A binder for this site on the large ribosomal subunit protein bL27 faced a mixed chemical problem: it had to cover nonpolar side chains on a set of strands while accommodating the positive and negative charges beside them. The starting design was a minibinder of 94 residues. All structures and changes in binding described here were computed by a predictive model, not measured.

Target sequence: MAHKKGQGASRNGRDSESKRLGLKVGAGQRVSTGSILVRQRGTKWHPAVNVGRGKDDTLFALVDGIVVMKKTDRTYVSVIPQA

Starting binder sequence: SREIRDRVIVEMAPLVIELVLRYGLPARFAERALEADTIEESIEVAADLVGEMEPEQGVRAARRFVRIARMSGDEEDIRMAEEMLRRAEEEAAQ

The two are predicted to dock like this:
């Protein structure tokens, strides 16, 4: 069946999300609660201290603080409240 | 397969950095914590950091590090961390 009528007309959303994946903050950067730290599909970056993970594997800050990244076999993202 | 190791290391490094920032301790401790690849290396960094702290603060920090080290379930790692705490307590008592 011809696929043409729906394919070319519906490009909104998915291309933008794919092109905007990746790390959104740097180590040492100050962030606030709810800040997006990583947009990803799968877990290239893993949540650690004070970092939440959404259904789509987005990582976000659970507190205000400073971003810290620790690499082992994986890369872990944490947020440290600064006193 | 070594999820426990990662969990311990990933919890210890942020605590080291928290203490460096809170008490104005040498940045080299934060660098070492980020470079540590084993629980043993992480505990060594923690012990050196505790040794640089005021005695009472060092005891409180050591107790936090011991709690994290116990997550490993490894007797050698736990003993190493508990020795750090014992030494910190001895310093505070002097």

In the starting model, the binder's first helix lay across the target's Val49, Val68, Tyr76 and Ile80 and reached the loop bearing Thr72 and Asp73. The end of the second helix and the following loop made backbone hydrogen bonds to the target's Lys70. Each variant carried one replacement and was compared with the parent sequence, the best design up to that point.

## Variant 1: Val10Phe

Val10, in the binder's first helix, packed against the target's Tyr76. With phenylalanine there, predicted affinity was lower. No reliable binding arrangement emerged, possibly because the ring needed more room than the site offered.

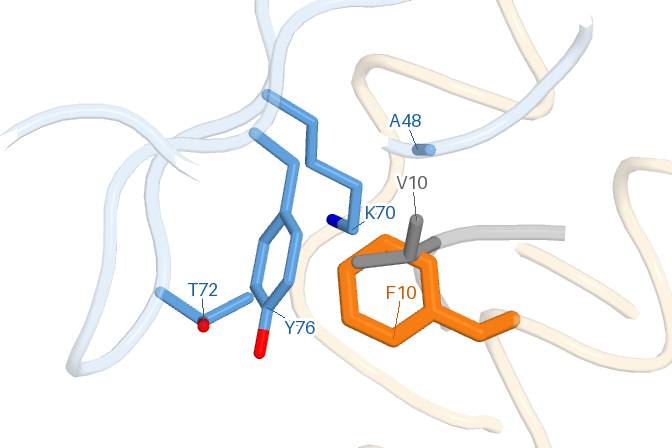
Val10Phe near the target's Ala48, Lys70, Thr72 and Tyr76, with the old side chain gray, the new one orange and target residues blue. In every panel, a dashed line is a polar contact in that particular model; the text follows the consensus of the predictions, so the two can differ.

## Variant 2: Val10Leu

The same valine, resting on the target's Tyr76, was replaced by leucine. This variant came out behind in the prediction, and its placement was uncertain. Even one extra carbon, with the branch moved outward, seemed to fit poorly.

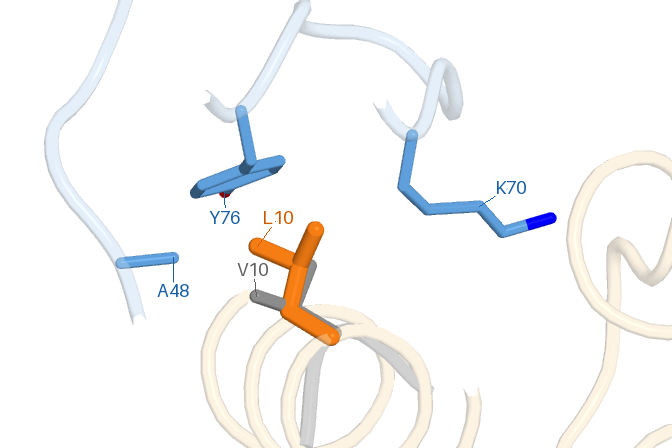
Val10Leu laid onto the parent's pose, with the target's Ala48, Lys70 and Tyr76.

## Variant 3: Asp6Pro

The binder's Asp6, in the first helix, hydrogen bonded to and packed against the target's Thr72 and Tyr76, close to the like-charged Asp73. Proline was predicted to destabilize the complex, which could no longer be modelled with confidence. Its side chain cannot form those hydrogen bonds, and it may also have distorted the helix.

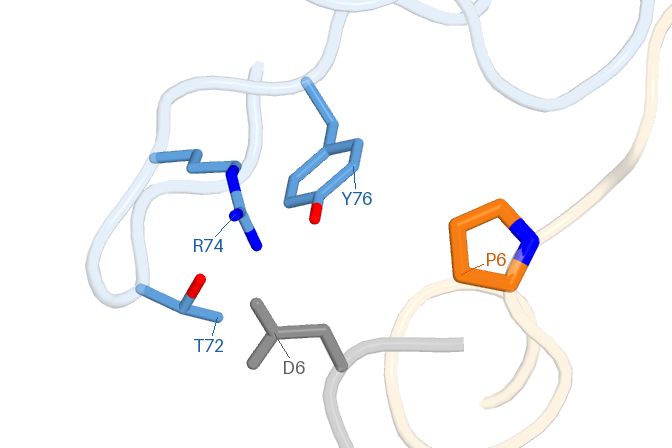
Asp6Pro laid onto the parent's pose, with the target's Thr72, Arg74 and Tyr76.

## Variant 4: Glu35Asp

Glu35, at the end of the binder's second helix, only grazed the target's Lys70. Shortening it to aspartate lowered predicted affinity and left the binding mode unresolved. So faint a contact did not explain the loss, although aspartate's weaker preference for helices may have contributed.

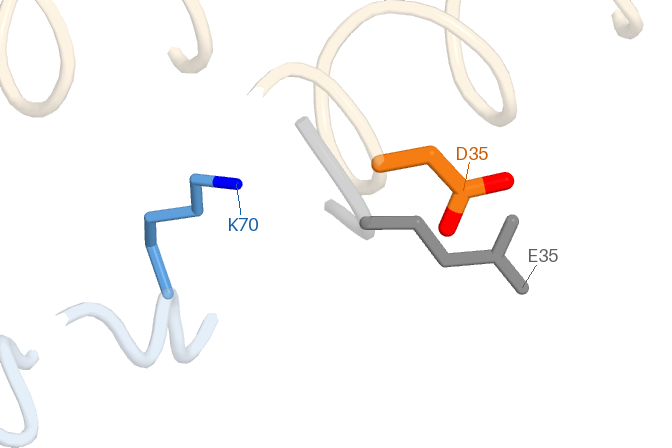
Glu35Asp beside the target's Lys70.

## Variant 5: Ile9Val

Ile9, in the binder's first helix, lay against the target's Lys70. Valine came out about level in the prediction. It merely brushed Lys70 and Thr72; elsewhere, the binder's Arg2 gained packing on the target's Asp73, and Asp6 lost its hydrogen bond to Tyr76. These shifts may have offset one another, and isoleucine was retained.

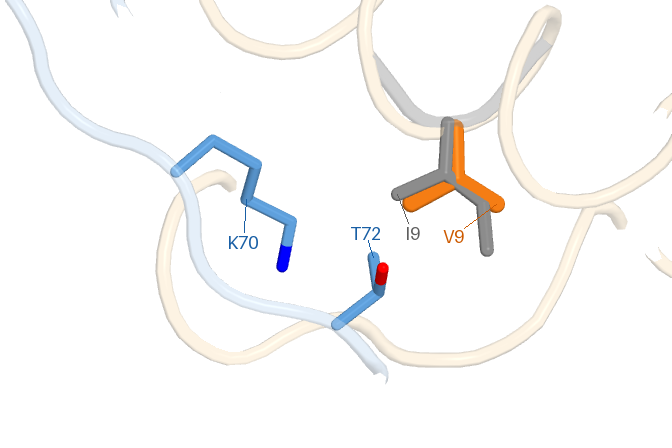
Ile9Val with the target's Lys70 and Thr72.

## Variant 6: Ala13Phe

The binder's Ala13, in the first helix, made only glancing contact with the target's Lys70. Predicted affinity was higher with phenylalanine. The ring packed against the target's Val68, Met69 and Lys70, probably covering strand surface that a methyl group could not reach. This variant became the parent sequence.

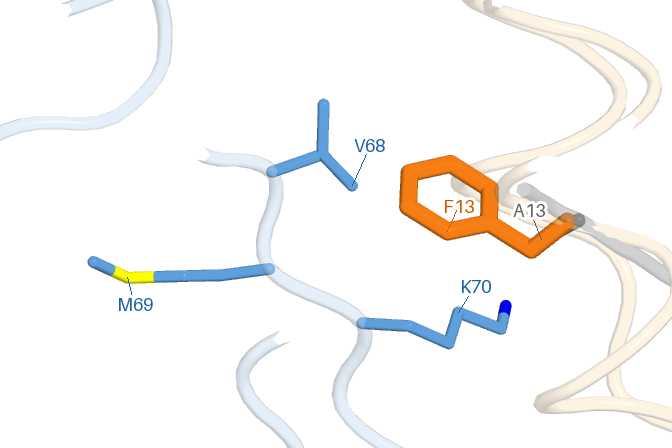
Ala13Phe with the target's Val68, Met69 and Lys70.

## Variant 7: Asp37Ser

Asp37, in the loop after the binder's second helix, lightly touched the target's Lys70 and Lys71. Serine left predicted affinity essentially unchanged. It made no persistent contact with the target, suggesting that the charge had contributed little despite the nearby lysines. The replacement was not kept.

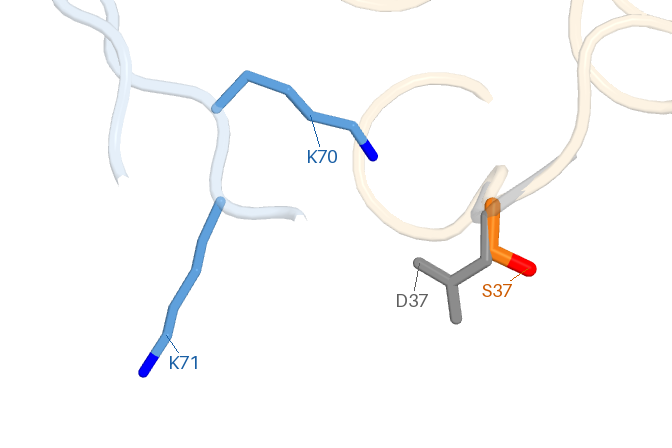
Asp37Ser near the target's Lys70 and Lys71.

## Variant 8: Val10Leu

Leucine again replaced the binder's Val10, the packing partner of the target's Tyr76, now with Phe13 present. The variant came out far behind in the prediction. No dependable pose was found, so the added packing one helical turn away had apparently not made leucine acceptable.

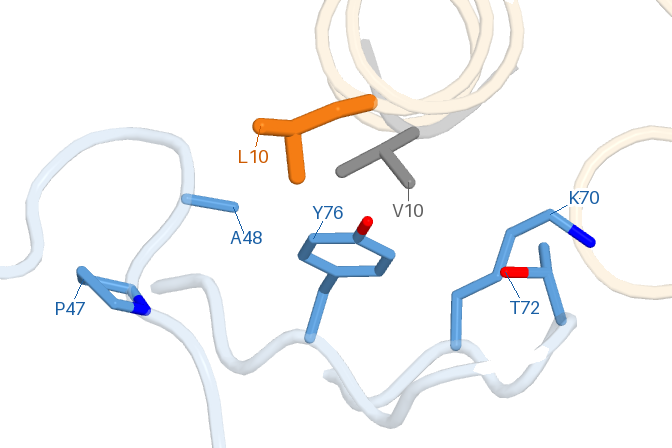
Val10Leu with the target's Pro47, Ala48, Lys70, Thr72 and Tyr76.

## Variant 9: Phe13Trp

The binder's Phe13, which covered the target's Val68, Met69 and Lys70, was enlarged to tryptophan. This was predicted to destabilize the complex severely, and the model gave no trustworthy arrangement. Taken with the alanine result, this suggested a space that suited a single ring but not the wider indole.

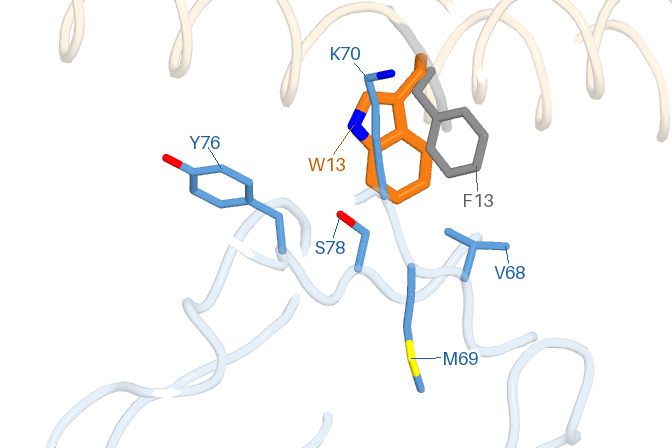
Phe13Trp with the target's Val68, Met69, Lys70, Tyr76 and Ser78.

## Variant 10: Leu34Gln

In the parent sequence, Leu34 of the second helix engaged the target through a backbone hydrogen bond to Lys70. Glutamine came out ahead in the prediction. It preserved that bond and added one to the backbone of the target's Met69, probably because its amide could satisfy an exposed polar group on the strand, as leucine could not. Gln34 was carried forward.

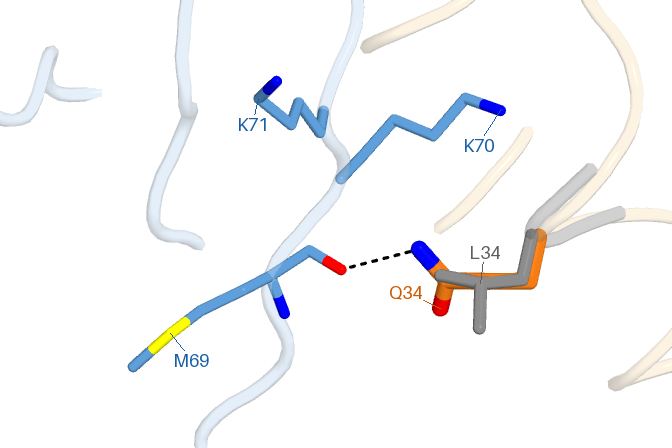
Leu34Gln with the target's Met69, Lys70 and Lys71.

## Variant 11: Arg2Glu

Arg2, at the start of the binder's first helix, packed on the target's Asp73 and formed a salt bridge with it. Reversing the charge made no appreciable difference to predicted affinity. Glu2 sat near Asp73, like charge beside like, but solvent may have screened this peripheral pairing. Arginine stayed in the parent sequence.

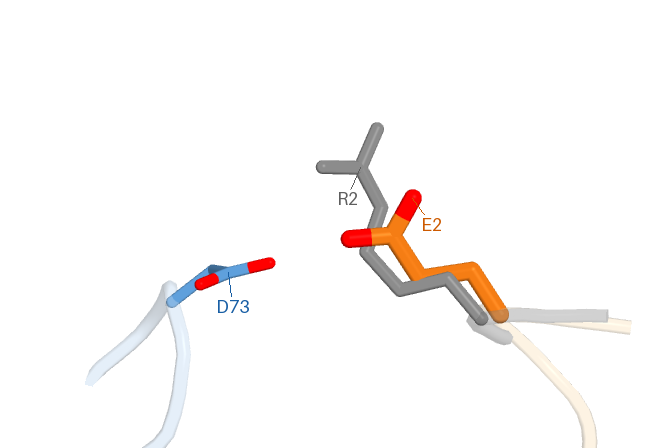
Arg2Glu beside the target's Asp73.

## Variant 12: Gln34Glu

The binder's Gln34, hydrogen bonded to the target's Met69 backbone and to Lys70, was replaced by glutamate. Predicted affinity fell. The backbone bond to Lys70 survived, but the bond to Met69 disappeared, and a new salt bridge from the binder's Glu3 to the target's Arg74 did not compensate. Glutamate resembles glutamine in shape but lacks its side-chain donor, which was probably what this position required.

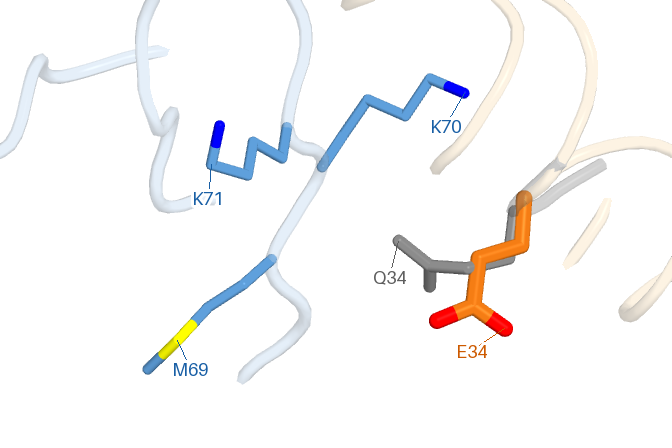
Gln34Glu with the target's Met69, Lys70 and Lys71.

## Variant 13: Ile17Leu

Ile17, in the binder's first helix, rested on the target's Ile80 in the parent sequence. Its isomer leucine came out behind in the prediction. Leu17 packed on the target's Val68 instead, suggesting that side-chain branching mattered in this nonpolar patch even at constant size.

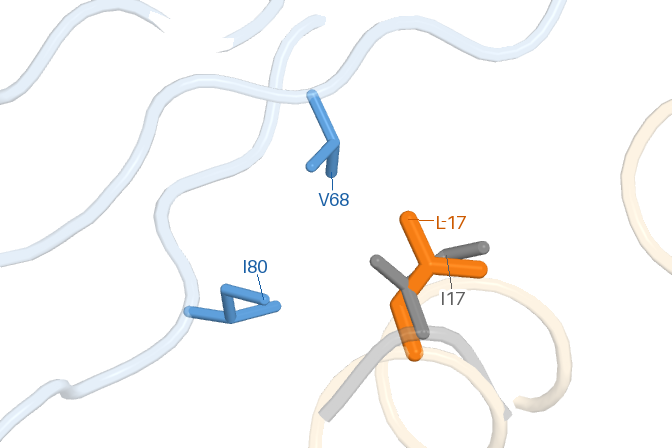
Ile17Leu with the target's Val68 and Ile80.

## Variant 14: Asp6Glu

At this stage the binder's Asp6 packed on the target's Thr72 and Tyr76 but hydrogen bonded only to Thr72. Lengthening it to glutamate was predicted to stabilize the complex. Glu6 hydrogen bonded to both and packed on Tyr76, despite lying near the negative Asp73; the extra methylene probably supplied the reach.

Elsewhere, the binder's Glu3 gained a salt bridge to the target's Arg74 and Ile17 gained packing on Val68, while Arg5 lost its salt bridge to Asp73. Glu6 entered the parent sequence.

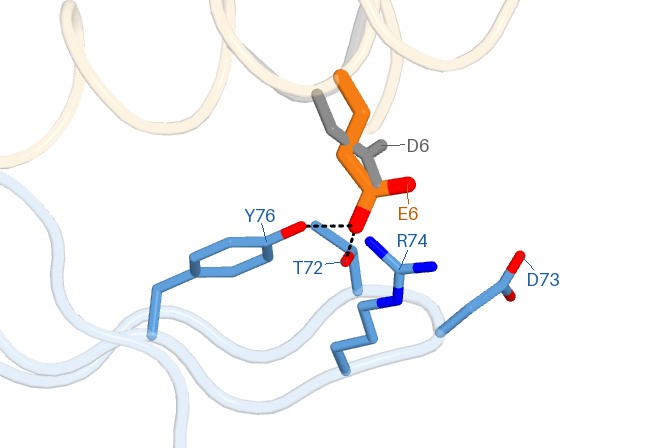
Asp6Glu with the target's Thr72, Asp73, Arg74 and Tyr76.

## Variant 15: Val10Phe

Phenylalanine replaced the binder's Val10, still packed against the target's Tyr76, in the parent sequence containing Glu6, Phe13 and Gln34. Predicted affinity was much lower. The binder again lacked a well-defined placement, consistent with crowding by either of the larger side chains tested here.

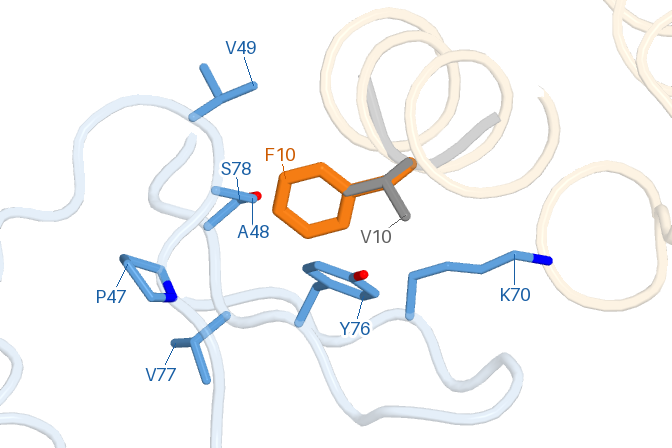
Val10Phe laid onto the parent's pose, with target residues including Ala48, Val49, Lys70, Tyr76 and Ser78.

## Variant 16: Ala33Glu

Ala33, in the binder's second helix, made a backbone hydrogen bond to the target's Lys70. Glutamate was predicted to destabilize the complex. That bond remained and the new side chain gained no target partner, while the binder's Glu3 lost its salt bridge to the target's Arg74. The local contacts offered no clear explanation.

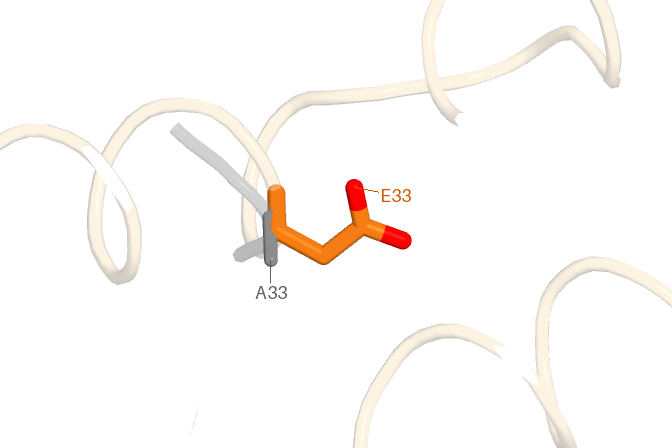
Ala33Glu, with no target residue close enough to be drawn.

## Variant 17: Pro14Ala

Pro14, within the binder's first helix, packed against the target's Val49 and Ser78. Alanine came out ahead in the prediction and was kept. Ala14 retained only the Val49 contact, and the binder's Ile17 lost its packing on Val68. However, Glu6 gained a salt bridge to the target's Arg74, and Val10 gained packing on Lys70. Restoring a backbone hydrogen bond donor may have let the helix settle more favorably along the site.

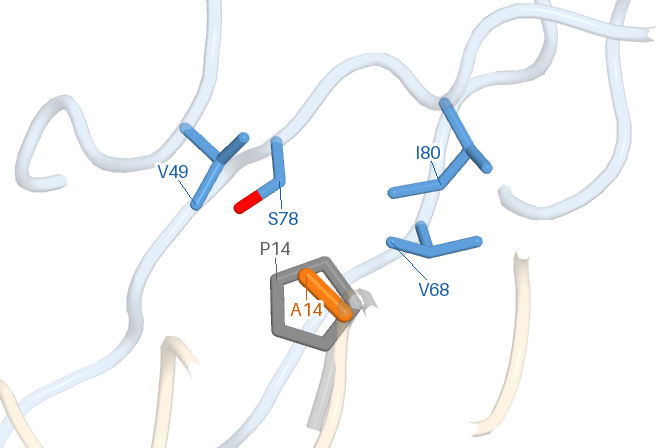
Pro14Ala with the target's Val49, Val68, Ser78 and Ile80.

## The resulting design

Variant 17 was the best design overall, combining Asp6Glu, Ala13Phe, Pro14Ala and Leu34Gln. Its predicted affinity was far higher than that of the starting design, and its interface was modelled with confidence.

Final binder sequence: SREIRERVIVEMFALVIELVLRYGLPARFAERAQEADTIEESIEVAADLVGEMEPEQGVRAARRFVRIARMSGDEEDIRMAEEMLRRAEEEAAQ

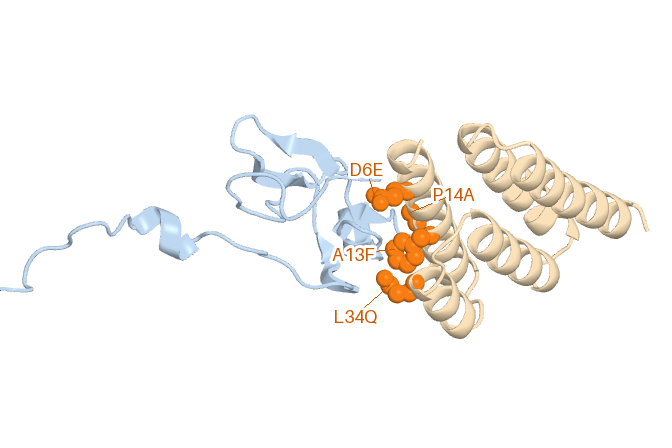
The final complex, with the target pale blue, the binder pale orange and the side chains that differ from the start shown as orange spheres.

## What the predictions favored

The predictions favored closely fitted nonpolar side chains along the binder's first helix: a compact valine at 10 against the target's Tyr76 and Lys70, phenylalanine at 13 over Val68, Met69 and Lys70, alanine at 14 on Val49, and isoleucine at 17 on Ile80. Polar anchors flanked this row. Binder position 6 did best with glutamate, which reached the target's Thr72, Tyr76 and Arg74. Position 34 did best with a neutral amide bonded to the Met69 backbone, alongside backbone hydrogen bonds from binder residues 33, 34 and 36 to Lys70.

Peripheral charges at binder positions 2 and 37, and a slight trimming of position 9, mattered little. The predictions argued against leucine or phenylalanine at 10, tryptophan at 13, leucine at 17, proline at 6 or 14, glutamate at 33 or 34, and aspartate at 35.